Fitting a nanobody to a helical surface of a TraR/DksA family regulator

A largely helical surface that mixes charged and apolar side chains poses a double problem: a binder must cover exposed hydrocarbon while leaving nearby charges either paired or in water. Here the surface belongs to a TraR/DksA family transcriptional regulator from Rubrobacteraceae, and the binder is a nanobody. All structures and outcomes below are computed predictions rather than measurements, and real binding may differ.

Target sequence: MSDGGIDRRFVERQRQRLLQLKEELERIQSGVEEDQRERREEGDFTQHDRGDQSQYLFSRSMDATLGEQVDRRLEEVNRALQKIEEGSYGVCDDTGERIPRGRLEAVPEAVRTLEAQQRYERERRPPA

Starting nanobody: QVQLVESGGGLVQPRGSLRLSCAASGFFIFLDAMSWYRQAPGKEREMVSTIAGISGTTNYSDSVKGRFTISRDNAKNTVYLHMNSLKPEDTAVYYCNALTPYDDPWGQGTQVTVSS

Numbering is sequential along each chain and follows no antibody scheme. In the binder's CDR1 loop, Phe28 lies against target Thr65, Leu66 and Gln69, Phe30 meets target Ile28 and Leu66, and Asp32 pairs with target Arg73. Ile54 of CDR2 covers target Leu21, Glu24 and Leu25, while CDR3 spans target residues from Arg72 to Glu121. Every substitution is in the binder, and each variant is compared with the template, the best design so far.

Phe28 to Leu with Thr57 to Ser is predicted to be a losing combination. Leu28 still reaches target Thr65, Leu66 and Gln69, and position 57 makes no lasting contact in either form. The aromatic ring may cover this helix more fully than leucine does, although the two substitutions are not separated.

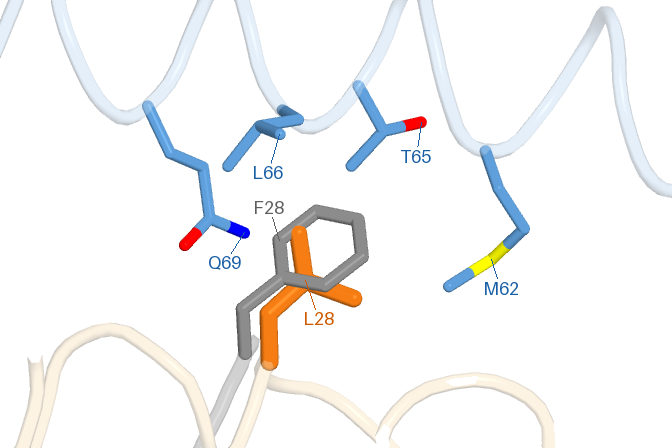
Phe28 to Leu beside target Met62, Thr65, Leu66 and Gln69, with the old side chain gray, the new one orange and target residues blue. Dashes in these pictures mark polar contacts in a single prediction; a bond that most other predictions lack is treated as absent in the text.

Given Ile54 to Ala, Ser55 to Pro and Tyr102 to Phe, the nanobody is expected to bind worse. Ala54 only grazes target Glu24 and abandons both leucines. Phe102 keeps target Arg72 and Glu121 and adds Arg73, but loses Glu76 and Gln117, polar neighbors that may prefer a hydroxyl-bearing ring. Pro55 has no stable partner.

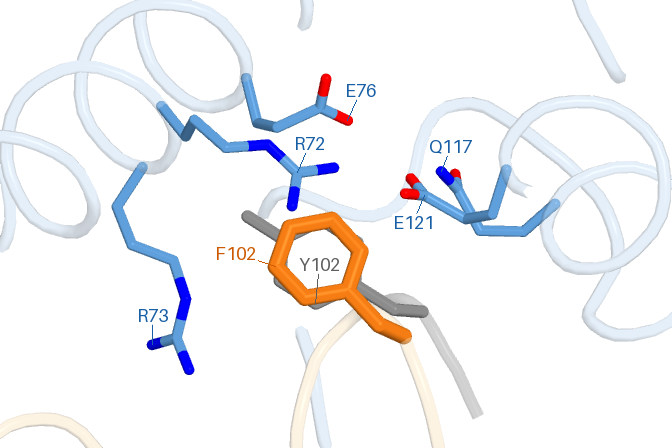
Tyr102 to Phe among target Arg72, Arg73, Glu76, Gln117 and Glu121.

For Gly53 to Pro, the computed verdict is stabilizing, and this variant becomes the template. Neither residue holds a contact with the target. However, the backbone of binder Phe28 gains a hydrogen bond to target Gln69, and binder Leu31 settles against target Gln69 and Val70. Proline restricts the backbone, so a stiffer CDR2 may help seat the neighboring CDR1.

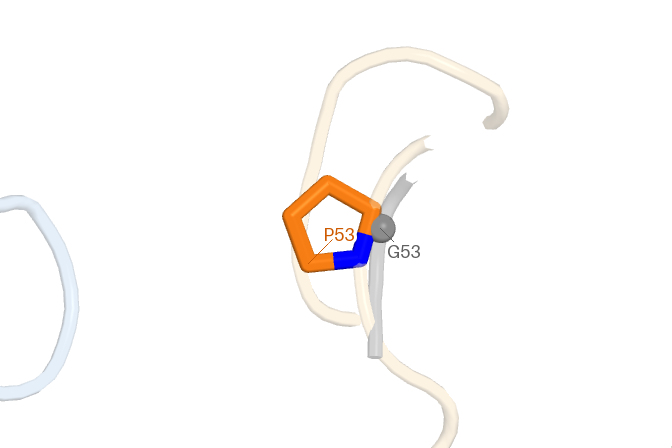
Gly53 to Pro, with no target residue near enough to be drawn.

The predicted effect of Phe27 to Gln, Phe30 to His and Tyr102 to Glu is strongly detrimental. In the template, these rings respectively brush target Gln69, cover Ile28, and lie among Arg72, Glu76, Gln117 and Glu121. The variant cannot be placed reliably on the target, so lost apolar surface and repulsion between glutamates are only possible explanations.

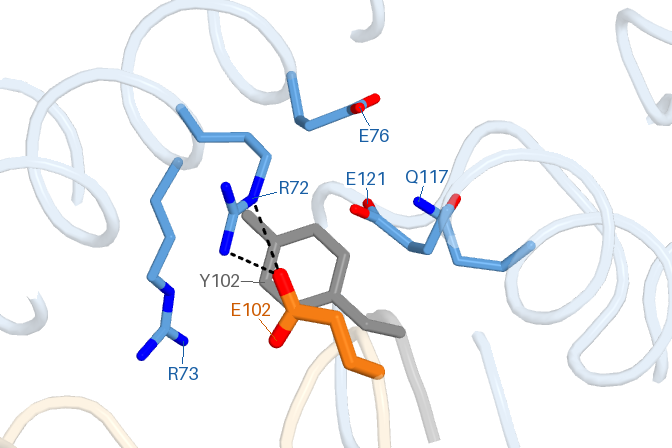
Tyr102 to Glu with target Arg72, Glu76, Gln117 and Glu121.

The binding prediction for Ser55 to Lys is essentially no change, and the template stands. Serine has no lasting contact, whereas lysine lies along target Glu24 and forms a salt bridge with it. It also approaches target Arg27, whose like charge may cancel the benefit.

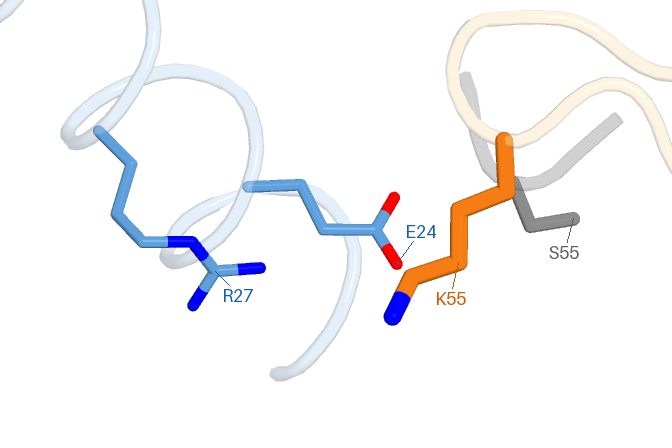
Ser55 to Lys near target Glu24 and Arg27.

Asp32 to Asn can be called neutral for predicted binding and is not carried forward. The salt bridge to target Arg73 becomes a hydrogen bond, while binder Phe28 gains contact with target Met62 and loses its backbone bond to Gln69. An uncharged acceptor appears to serve the arginine about as well as a carboxylate.

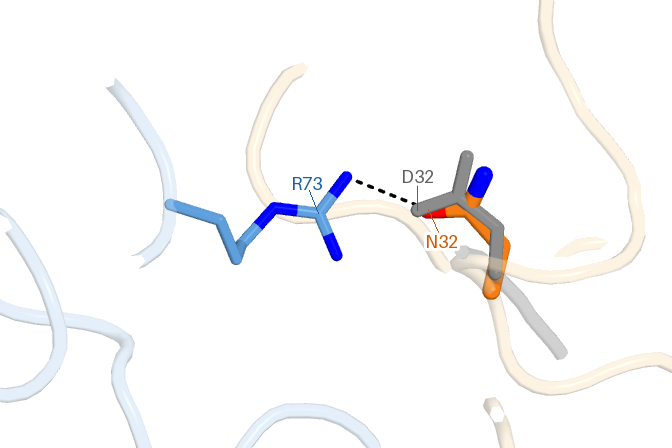
Asp32 to Asn beside target Arg73.

With Leu99 to Glu and Thr100 to Ser, the nanobody is expected to bind better, and both enter the template. Leu99 only skims target Ala106 and Val107, whereas Glu99 rests against Ala106. Ser100, like threonine, lightly touches target Arg103 and Val107, and it also grazes Arg73. Binder Pro101 gains contact with target Glu76, although binder Phe28 loses its backbone bond to Gln69. CDR3 may sit more closely, but neither substitution can claim the gain alone.

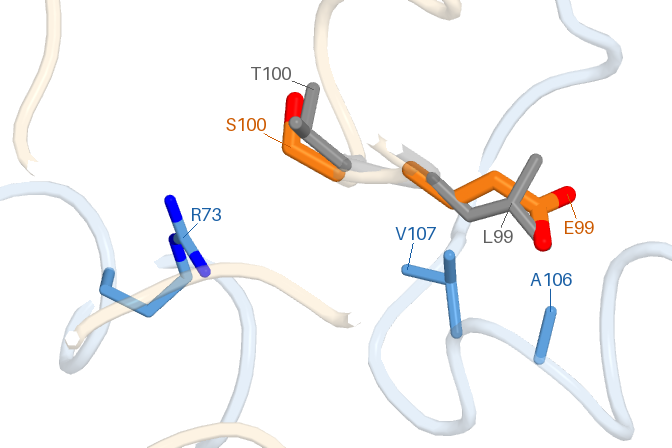
Leu99 to Glu and Thr100 to Ser with target Arg73, Ala106 and Val107.

Ile29 to Leu, Ser100 to Thr and Asp103 to Gly are together computed to be strongly destabilizing. Position 29 remains without a steady partner, and Thr100 loses the light touch on target Arg73. Gly103 gives up a hydrogen bond to target Gln118 and only brushes that residue and Leu114. Glycine may also make the loop too flexible.

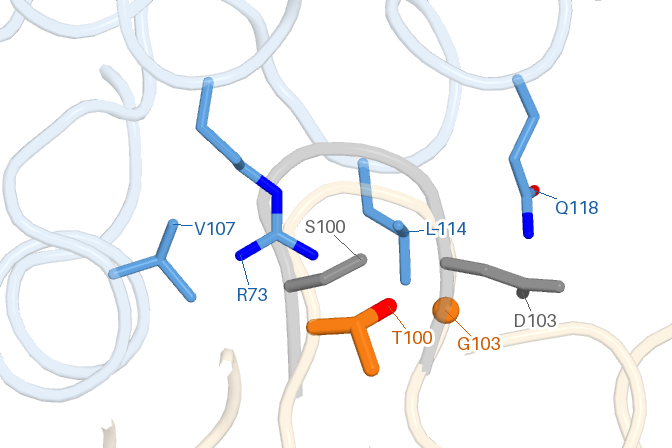
Ser100 to Thr and Asp103 to Gly with target Arg73, Val107, Leu114 and Gln118.

The modelled effect of Glu99 to Phe with Asp103 to Phe is detrimental. Phe99 meets target Ala106, as glutamate does, while Phe103 exchanges the hydrogen bond to target Gln118 for glancing contact with Leu114 and Gln118. Binder Pro101 also leaves target Glu76. The rings seem to add bulk without finding a pocket.

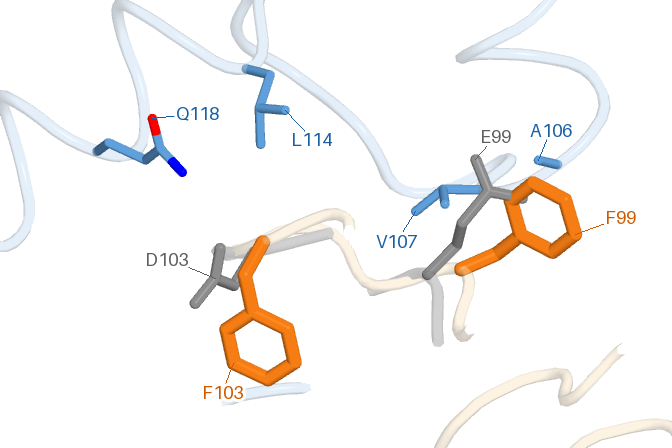
Glu99 to Phe and Asp103 to Phe with target Ala106, Val107, Leu114 and Gln118.

For Ala52 to Gly with Ser100 to Thr, the prediction is a loss of binding. Position 52 holds no contact before or after, and Thr100 again misses target Arg73. Further away, binder Leu31, Ile54 and Pro101 part from target Gln69, Ile28 and Glu76, respectively. Small changes in loop support may thus spread across the interface.

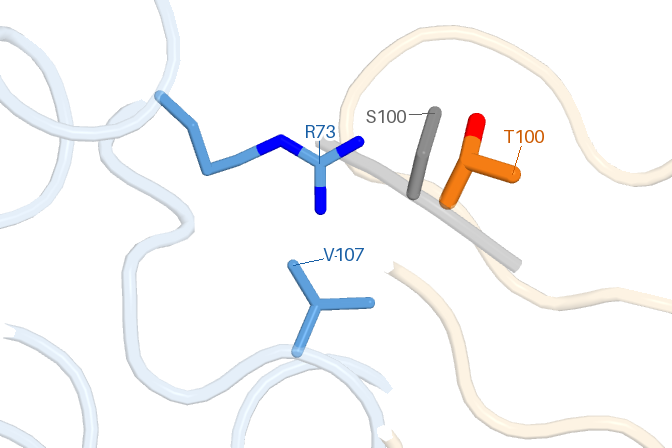
Ser100 to Thr near target Arg73 and Val107.

Leu31 to Trp with Pro101 to Gln is a predicted loser by a wide margin. Trp31 keeps the leucine's contacts, reaches target Leu66 and hydrogen-bonds to Gln69. Gln101 adds hydrogen bonds to target Glu76 and Arg103 but loses the proline's contacts with Arg73 and Glu109. Binder Tyr102 gains hydrogen bonds too, yet binder Phe28 comes away from target Thr65, Leu66 and Gln69. The new polar bonds, which must compete with water, apparently fail to repay the lost packing.

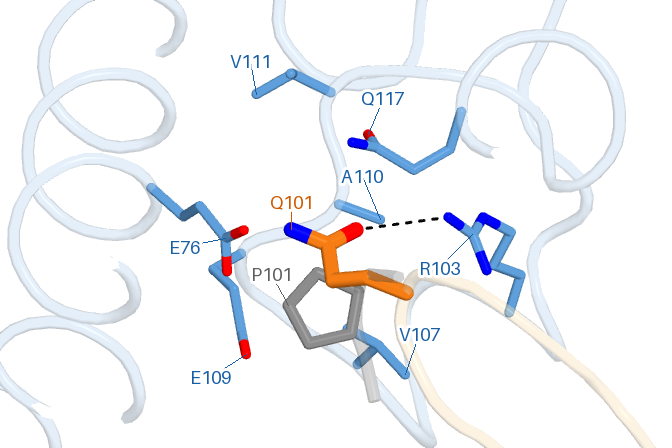
Pro101 to Gln among target Glu76, Arg103, Val107 and Glu109.

If the template receives Phe28 to Leu, Ile54 to Thr and Asp103 to Gly, it is expected to bind far worse. The original residues respectively cover the target helix from Met62 to Gln69, lie against Glu24, Leu25 and Ile28, and bond to Gln118. No dependable arrangement emerges for the variant, so its contacts are unknown. All three loops may be weakened at once.

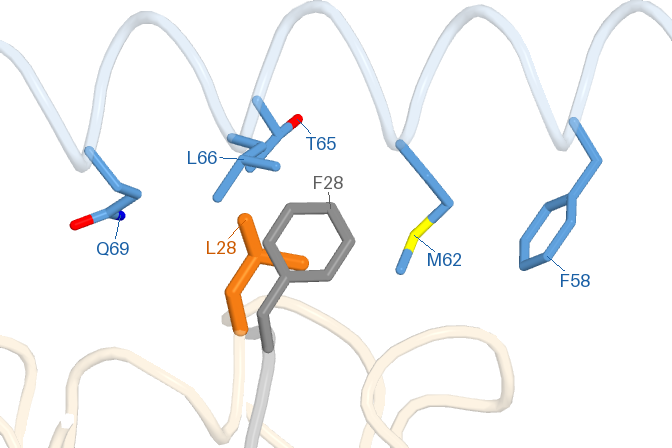
Phe28 to Leu with target Phe58, Met62, Thr65, Leu66 and Gln69.

For Asp32 to Asn, Ile54 to Val and Ser100 to Thr, the computed verdict is strongly destabilizing. Val54 retains target Glu24 but no longer reaches Leu25 or Ile28. Thr100 loses its touch on target Arg73, and binder Pro101 leaves target Glu76. Asn32 again replaces the salt bridge with a hydrogen bond, a change that is neutral alone in an earlier template, so suspicion falls on the other two.

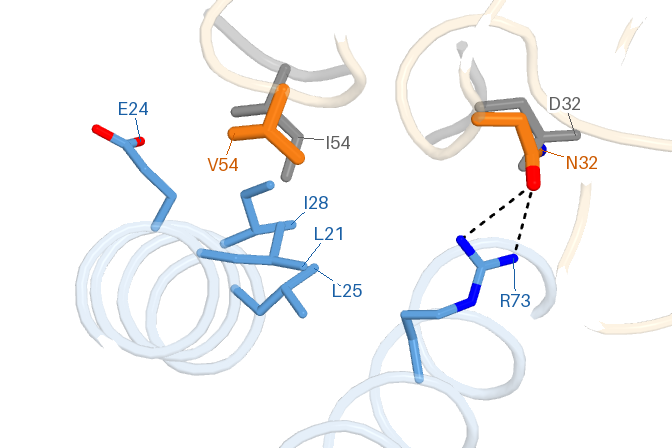
Ile54 to Val and Asp32 to Asn with target Glu24, Leu25, Ile28 and Arg73.

The predicted effect of Ala33 to Phe, Ser55 to Lys and Asp103 to Ser is favorable, and all three join the template. Phe33 and Lys55 turn marginal touches into firm contact with target Ala106 and Glu24, respectively. Ser103 only skims target Leu114 and Gln118, losing the aspartate's hydrogen bond, but the backbone of binder Tyr102 now bonds to Gln118. That replacement may explain why the loss is tolerated here, though the individual contributions are unresolved.

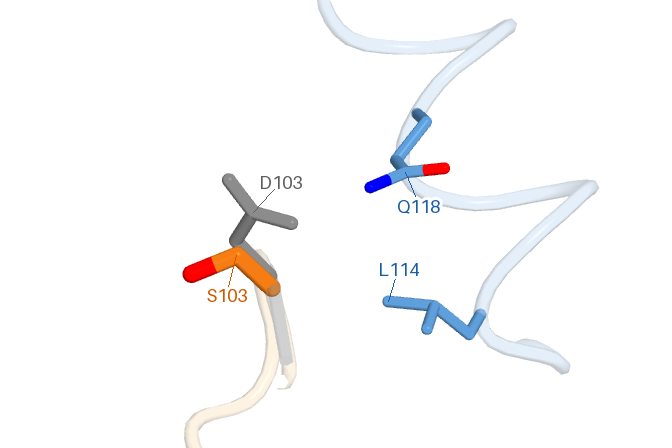
Asp103 to Ser beside target Leu114 and Gln118.

The binding prediction for Phe30 to Met, Phe33 to Tyr and Ser100 to Leu is a large loss. In the template, the rings meet target Ile28 and Ala106, and Ser100 makes a backbone hydrogen bond to target Arg103. The variant's placement is too uncertain for contacts to explain the result. Crowding by leucine is one possibility.

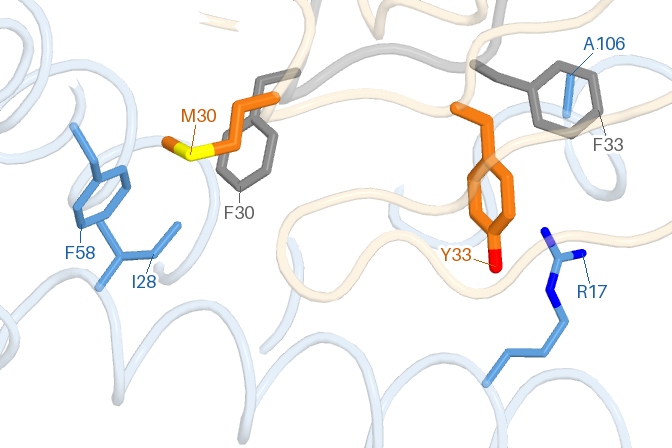
Phe30 to Met and Phe33 to Tyr with target Arg17, Ile28, Phe58 and Ala106.

The best design overall carries Ala33 to Phe, Gly53 to Pro, Ser55 to Lys, Leu99 to Glu, Thr100 to Ser and Asp103 to Ser. It is predicted to bind far better than the starting nanobody, and its interface is modelled with confidence.

Final nanobody: QVQLVESGGGLVQPRGSLRLSCAASGFFIFLDFMSWYRQAPGKEREMVSTIAPIKGTTNYSDSVKGRFTISRDNAKNTVYLHMNSLKPEDTAVYYCNAESPYSDPWGQGTQVTVSS

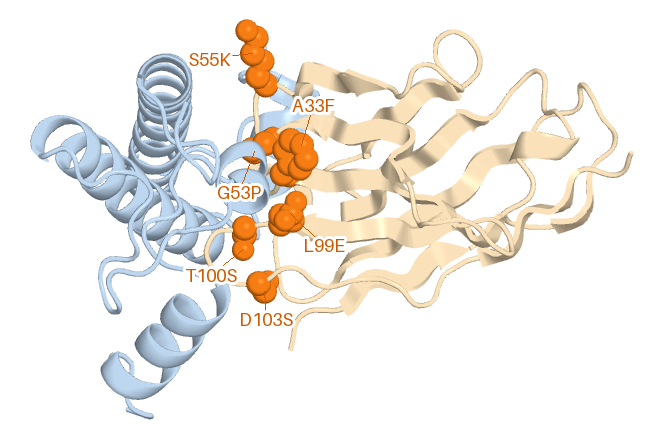
The whole final complex, with the target pale blue, the binder pale orange and side chains that differ from the start as orange spheres.

Against this target, the predictions favor broad apolar coverage of the helices. Binder Phe28 and Leu31 cover the stretch from target Met62 to Val70, binder Phe30 meets target Ile28, and a full-length isoleucine at position 54 reaches target Leu25 and Ile28. In CDR3, Pro101 and Tyr102 carry the contact around target Arg72, Arg73 and Glu76. Target Arg73 accepts either aspartate or asparagine at binder position 32, and target Gln118 keeps a hydrogen-bond partner in every improved design.

Proline at binder position 53 is the only substitution predicted to help on its own. Phe33, Lys55, Glu99, Ser100 and Ser103 are favored as parts of combinations. On similarly combined evidence, the predictions disfavor shortening Ile54, replacing the rings at 28, 30 or 102, enlarging Ser100, putting glycine at 52 or 103, and gaining hydrogen bonds at the cost of established packing.